Client: A tryptophan stands out at this site on a bacterial aldoketomutase. How does my minibinder meet it?

The target sequence is: MKYLHTMVRITNIEDSLRFYRDGLGLEEVRRSENEKGRYTLIFLRAPGDEGGEVELTYNWDPETYGGGRNFGHLAYRVKDIYALCAHLQGMGVTINRPPRDGHMAFVRSPDGISIELIQDGRLDPQEPWASMPNTGSW

The starting binder is: QREFEFESGNPYARRLFRYAYAFYQQAKRFARANGMSEEDAEAYARRALRNFARNNPEFDEEDVESFLRWLESQ

Here is the predicted structure of the unmutated complex.
Amino acid sequence: MKYLHTMVRITNIEDSLRFYRDGLGLEEVRRSENEKGRYTLIFLRAPGDEGGEVELTYNWDPETYGGGRNFGHLAYRVKDIYALCAHLQGMGVTINRPPRDGHMAFVRSPDGISIELIQDGRLDPQEPWASMPNTGSW
Amino acid sequence: QREFEFESGNPYARRLFRYAYAFYQQAKRFARANGMSEEDAEAYARRALRNFARNNPEFDEEDVESFLRWLESQ
Repeated sequence: MKYLHTMVRITNIEDSLRFYRDGLGLEEVRRSENEKGRYTLIFLRAPGDEGGEVELTYNWDPETYGGGRNFGHLAYRVKDIYALCAHLQGMGVTINRPPRDGHMAFVRSPDGISIELIQDGRLDPQEPWASMPNTGSW
Repeated sequence: QREFEFESGNPYARRLFRYAYAFYQQAKRFARANGMSEEDAEAYARRALRNFARNNPEFDEEDVESFLRWLESQ
């Protein structure tokens, strides 16, 4: 058995790629369209990873999606959580749970998908994160 | 850098300077790690700091512009 991907639905391709590709630094590995089904699939993966894809499903007809309580989050190990959170916040992404101790942070996609960021290795606490309150839910 | 800190004297202003400087350096570190030139990383980090201030109610836009003016004079 081999894990392949987790699928999430999206409402806007450009907004999602701005978040997942430009924000998180994921790479697009393949894309397809289905005219009969009226959807687009986009598969993203962390650079240098051999698996663990996220599948973005864009239904061409407008929809509204709810998260529910059951599903939790996607998680990525990151090289520099402070630099990444500065980048994300500089793009206008809300840092729902800031990396106050340099270990972990939470953000949400444009469609509300919870993303956990986990620092690879150890960092000392740094501002502005060490004093930053939580915002919203994650 | 020292002139901005000295002229402030206010503990809250010193905290804001430290926040702005730390955020600016973290954003610039991200830009460098992603292959930006020093000139492009500088422009990116300044833009990121302005956006950060707009989304952080404790971070006054006037304080950010004062910090950026100070940074340009260095």

Consultant: That is the target's Trp129, which joins Tyr82, Ala86 and Pro128 in facing the binder's first helix. The second helix lies by target His87, Gln89 and Gly90. All structures here, and all verdicts on whether an edit helps binding, are computed rather than measured. Each trial edits the binder and is compared with the parent sequence, the best so far.

Client: What does Gln26Ala + Phe52Tyr do?

Consultant: It is predicted to boost binding. In the first helix, Gln26 hydrogen-bonds to target Gln126, Trp129 and the Glu127 backbone. Alanine gives up those bonds but nestles against Tyr82 and Trp129, so a small nonpolar group may suit this aromatic patch. In the second helix, Tyr52 keeps the contact with target Gln89 and loses Pro128 and Met132. Neither edit can take sole credit, and both enter the parent sequence.

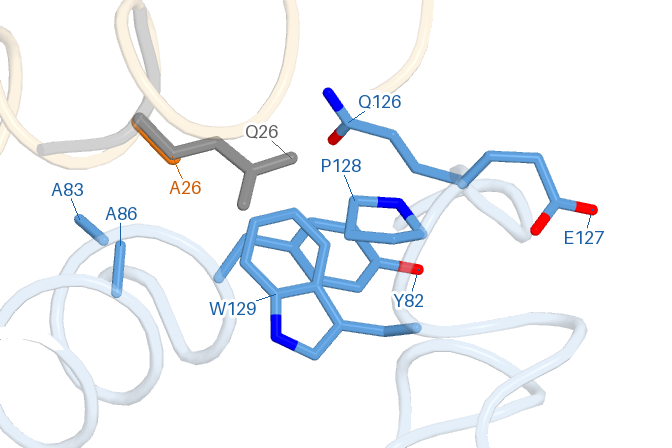
Gln26Ala near target Tyr82, Gln126 and Trp129, with the old side chain gray, the new one orange and target residues blue. In every panel, a dashed line is a polar contact in that particular model; the text counts only contacts that most of the models share.

Client: And Asn10Asp + Asp40Glu?

Consultant: That pair is predicted to be neutral, and the parent sequence stays. Neither loop position 10 nor second-helix position 40 keeps contact with the target, before or after.

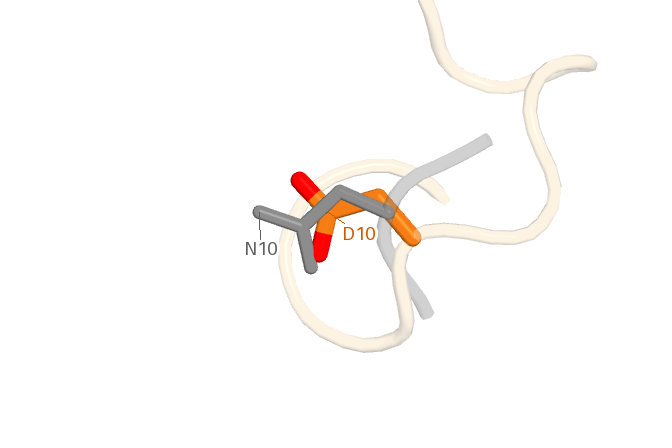
Asn10Asp, with no target residue near enough to draw.

Client: How about Arg29Asn + Glu58Leu?

Consultant: Predicted affinity falls sharply, and no reliable complex emerges. Binder Arg29 forms a salt bridge with target Asp80, which a short, uncharged asparagine cannot reproduce. That seems the likelier cause, since binder Glu58 only grazes target Pro133 from a loop, but the edits are not separated.

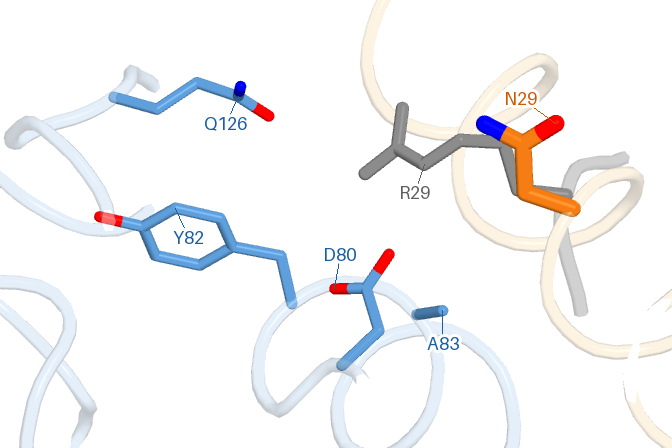
Arg29Asn near target Asp80, Tyr82, Ala83 and Gln126.

Client: What happens with Tyr19Gln + Ala26Met?

Consultant: It ranks far lower. Tyr19, in the first helix, hydrogen-bonds to target Glu127 and rests against it and Pro128; glutamine retains only Pro128. Methionine still meets Tyr82 and Trp129 and also reaches Gln126. Added contact need not mean a better fit, and the longer side chain may crowd this spot.

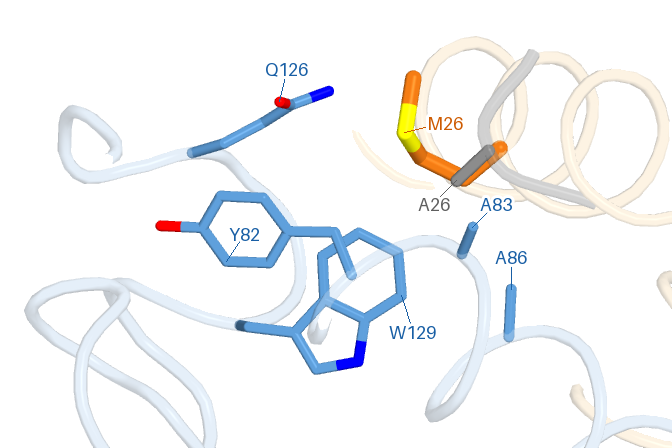
Ala26Met beside target Tyr82, Gln126 and Trp129.

Client: Take Tyr19Phe + Ala26Gly + Tyr52Leu.

Consultant: Predicted affinity is much lower, with no dependable placement of the binder. Phenylalanine lacks the hydroxyl that bonds to target Glu127, glycine removes the methyl lying against Tyr82 and Trp129, and leucine replaces the ring beside Gln89. Glycine can also loosen a helix. Any of these could contribute.

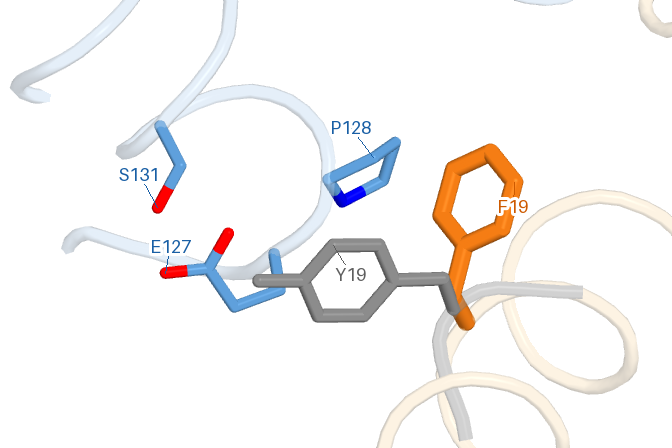
Tyr19Phe near target Glu127, Pro128 and Ser131.

Client: What about Ala22Ser + Leu71Ala?

Consultant: Predicted affinity holds about level, so neither is kept. Binder Ala22 only brushes the target stretch from Gln126 to Trp129. Serine adds hydrogen bonds to Gln126 and the Glu127 backbone, perhaps merely replacing bonds to water. Position 71, in the third helix, stays off the interface.

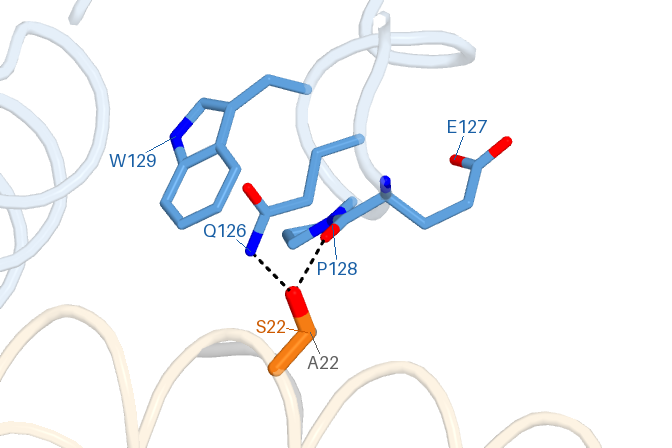
Ala22Ser beside target Gln126, Glu127, Pro128 and Trp129.

Client: And Ala22Glu + Phe23Glu?

Consultant: These are predicted to be strongly deleterious, leaving the complex poorly defined. Binder Phe23 lies against target Ala86, Gln89 and Trp129. Glutamate would put a charge on that largely nonpolar surface, while another at position 22 would approach the target's acidic Glu127. Burial of charge and repulsion are both plausible costs.

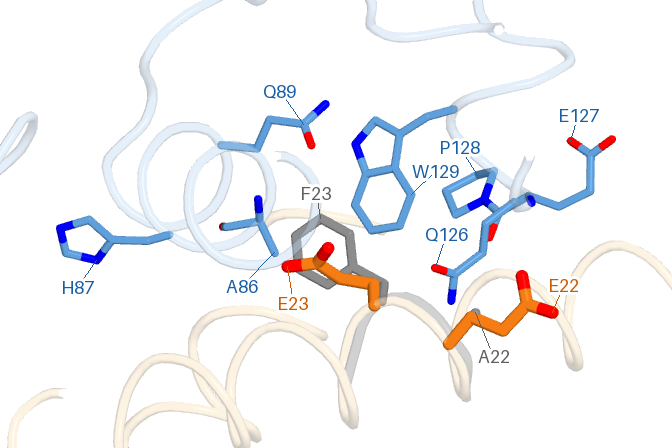
Phe23Glu and Ala22Glu, laid onto the earlier design's pose, near target Ala86, Gln89, Glu127 and Trp129.

Client: How does Ala26Tyr + Arg29His + Phe30Arg fare?

Consultant: It ranks much lower and has no trustworthy binding arrangement. Tyrosine needs far more room beside target Tyr82 and Trp129, and histidine, shorter and mostly uncharged, is a poor substitute in the Asp80 salt bridge. Arginine brings charge to where binder Phe30 covers target Ala83, Leu84 and His87. The blame cannot be divided.

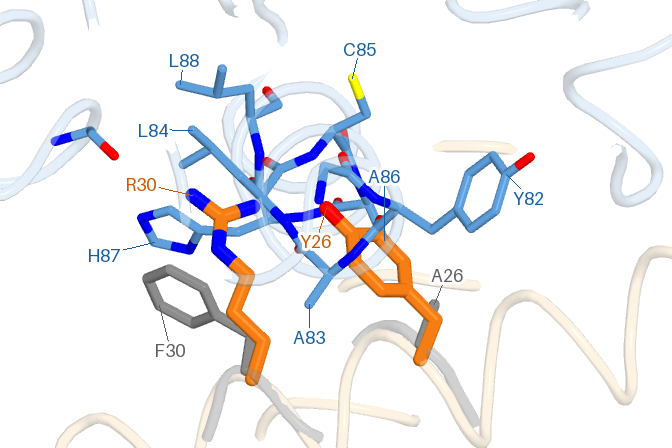
Ala26Tyr and Phe30Arg, laid onto the earlier design's pose, near target Tyr82, Ala83, Leu84 and His87.

Client: What of Tyr19Val + Ala26Ile?

Consultant: Predicted affinity drops steeply, and the binder's position becomes uncertain. Valine cannot hydrogen-bond to target Glu127 as tyrosine does, and isoleucine adds bulk against Tyr82 and Trp129. Both also branch close to the backbone, which helices accommodate less readily than alanine.

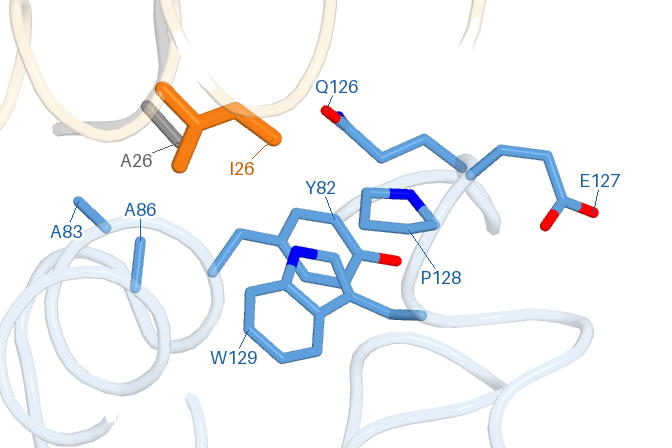
Ala26Ile near target Tyr82, Ala86 and Trp129.

Client: And Ala27Phe + Tyr52Lys?

Consultant: The pair is predicted to diminish binding greatly, with no convincing complex. Binder Ala27 just skims target Ala86, so a phenyl ring may not fit between the helices. Lysine also replaces the flat ring against target Gln89 with a flexible, charged chain.

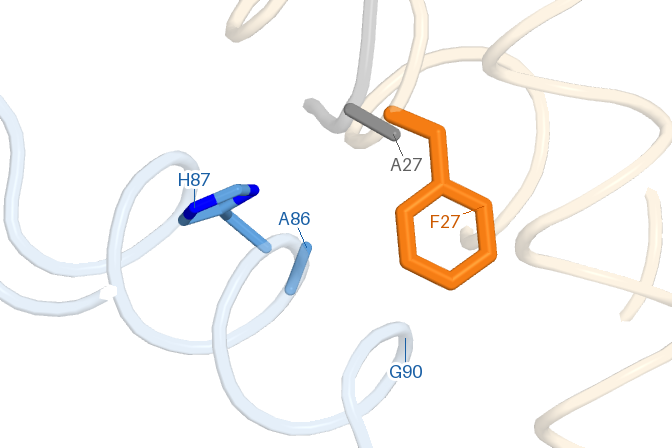
Ala27Phe near target Ala86, His87 and Gly90.

Client: What does Tyr19Ala + Asp63Leu give?

Consultant: Predicted affinity rises, and both edits join the parent sequence. Ala19 loses the hydrogen bond to target Glu127 but still touches Glu127 and Pro128. Meanwhile binder Ala22 settles against Gln126, and Phe23 against Pro128, suggesting that the helix sits more snugly without the ring. Leu63, in the third helix, makes no lasting target contact, though it could act through the fold. The bond to Glu127 appears dispensable, which casts more suspicion on position 26 in the earlier trials that changed both.

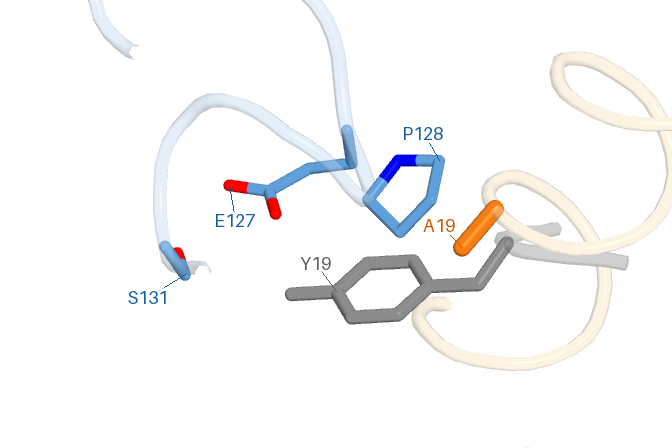
Tyr19Ala beside target Glu127, Pro128 and Ser131.

Client: How about Ala19Asn + Ala26Leu + Phe30Asn?

Consultant: Predicted affinity is far lower, and the modelled complex is unreliable. Asparagine puts a polar group by target Pro128, leucine enlarges the residue facing Tyr82, and Phe30Asn removes the ring covering Ala83, Leu84 and His87. Crowding and lost nonpolar contact could both be involved.

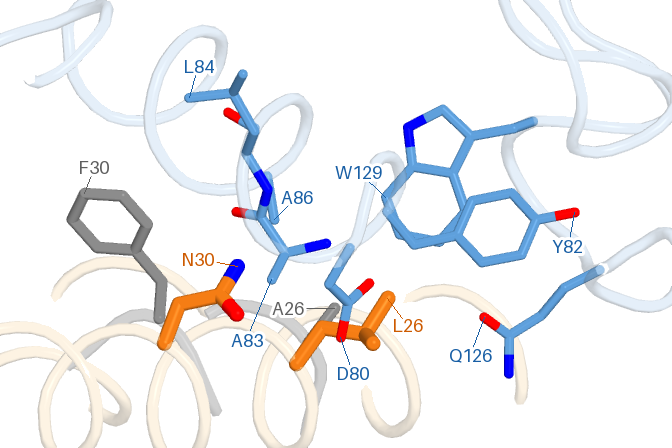
Phe30Asn and Ala26Leu, laid onto the earlier design's pose, near target Tyr82, Ala83, Leu84 and Trp129.

Client: What about Ala22Gly + Phe59Ile + Glu61Pro?

Consultant: This set is predicted to be beneficial, and all three pass into the parent sequence. Where Ala22 leans on target Gln126, glycine hydrogen-bonds to it through the backbone, possibly allowing a closer approach. In the loop, Ile59 gives up the contact Phe59 makes with target Pro128. Pro61 is off the interface, at the start of the third helix, where proline often fits well. Which edit supplies the gain is unresolved.

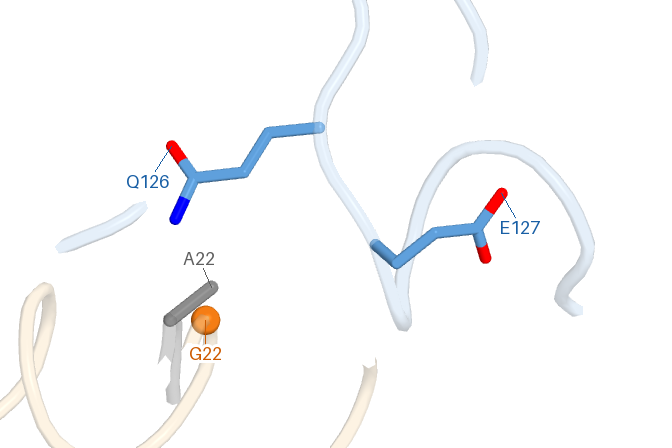
Ala22Gly beside target Gln126 and Glu127.

Client: And Asn10Asp + Arg15Lys + Ala33Ser?

Consultant: It ranks about the same, so the parent sequence stands. Loop position 10 and first-helix positions 15 and 33 have no persistent target contact with either set of side chains.

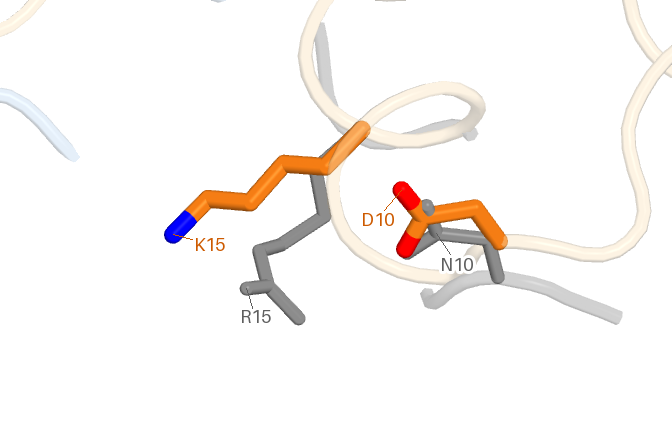
Asn10Asp and Arg15Lys, with no target residue within drawing range.

Client: What happens with Arg18Ser + Tyr44Met + Tyr52Phe?

Consultant: Predicted affinity plunges, and the binder finds no well-defined position. Methionine cannot replace the hydrogen bond from binder Tyr44, in the second helix, to target His87. Serine removes a positive charge that lightly touches Glu127. Phenylalanine keeps a ring for Gln89 and already occupies position 52 in the starting design, so I suspect the other two edits more.

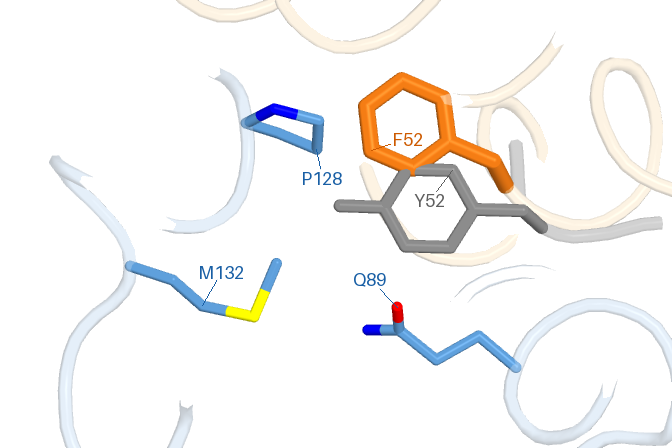
Tyr52Phe, laid onto the earlier design's pose, near target Gln89, Pro128 and Met132.

Client: How does Arg15Lys + Tyr21Arg compare?

Consultant: It is predicted to leave binding essentially unchanged and is not adopted. Lys15 makes only glancing contact with target Ser131, and first-helix position 21 stays clear of the target as either residue.

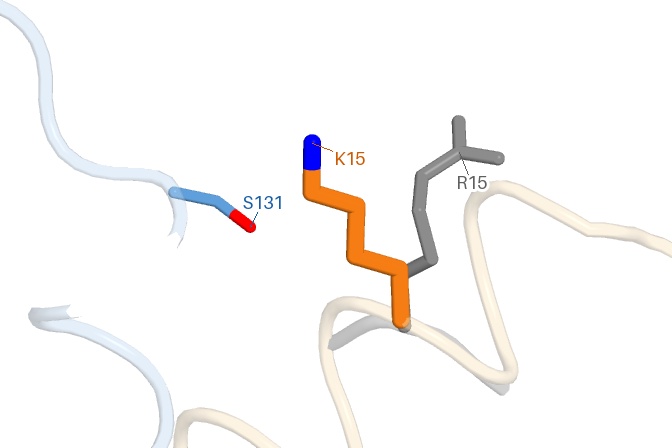
Arg15Lys near target Ser131.

Client: And Arg47Glu + Glu72Arg?

Consultant: Predicted affinity is similar, so the parent sequence remains. These charge reversals, in the second and third helices, engage no target residue before or after, which probably explains the indifference.

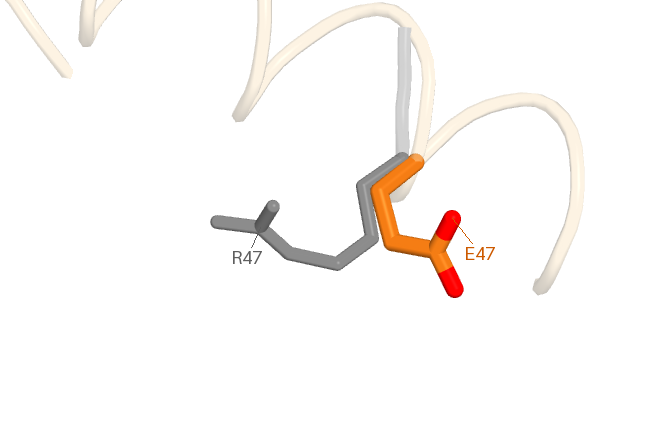
Arg47Glu, with no target residue close enough to show.

Client: What about Tyr12Ala + Ala33Ser?

Consultant: They are predicted to be neutral and are left out. Both first-helix positions lack regular target contact, and even removing a whole aromatic ring there makes little difference.

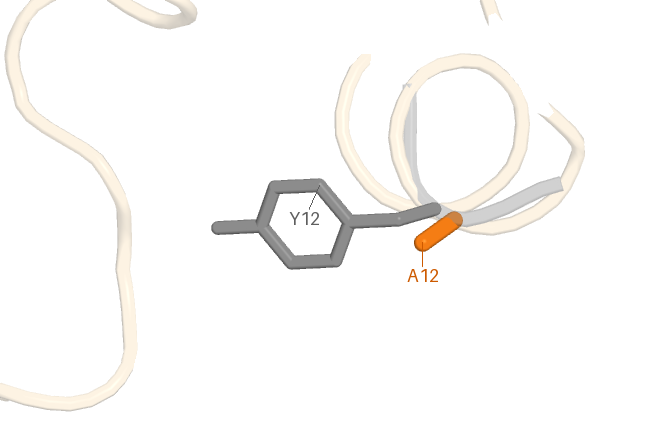
Tyr12Ala, with no target residue near enough to appear.

Client: Which design is best overall?

Consultant: The one carrying Tyr19Ala + Ala22Gly + Gln26Ala + Phe52Tyr + Phe59Ile + Glu61Pro + Asp63Leu. Its predicted affinity is far higher than the starting design's, and its interface is modelled with confidence.

Its sequence is: QREFEFESGNPYARRLFRAAYGFYQAAKRFARANGMSEEDAEAYARRALRNYARNNPEIDPELVESFLRWLESQ

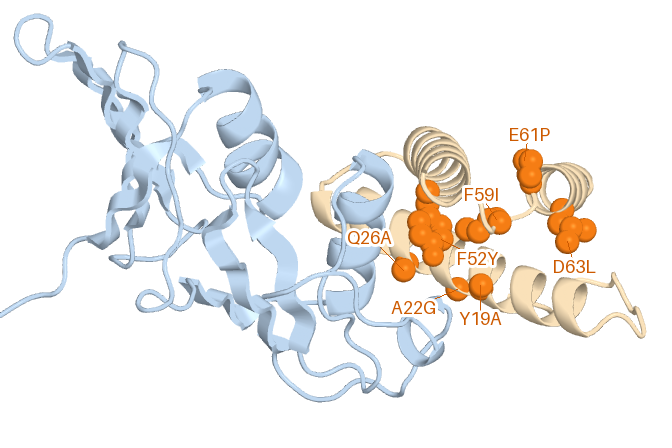
The whole final complex, with the target pale blue, the binder pale orange and side chains that differ from the start as orange spheres.

Client: So what does this target want from a binder?

Consultant: The predictions favor a first helix with small residues at 19, 22 and 26: alanine against target Pro128, glycine bonding to Gln126 through its backbone, and alanine against Tyr82 and Trp129. Alongside them, they favor large nonpolar rings, with binder Phe23 on target Ala86, Gln89, Pro128 and Trp129, and Phe30 on Ala83, Leu84 and His87. Binder Arg29 supplies the long, positive partner for target Asp80.

On the second helix, the favored design has Tyr44 hydrogen-bonding to target His87, Asn51 bonding to the Gly90 backbone, and Tyr52 lying against Gln89. Asn51 is never varied, so its importance is untested.

The predictions argue against bulk at binder positions 26 and 27, glycine at 26, acidic residues at 22 and 23, polar replacements for Phe30, nonaromatic residues at 52, and losing Arg29 or Tyr44. Each warning is an inference from combined edits. Changes away from the interface mostly leave predicted binding where it is.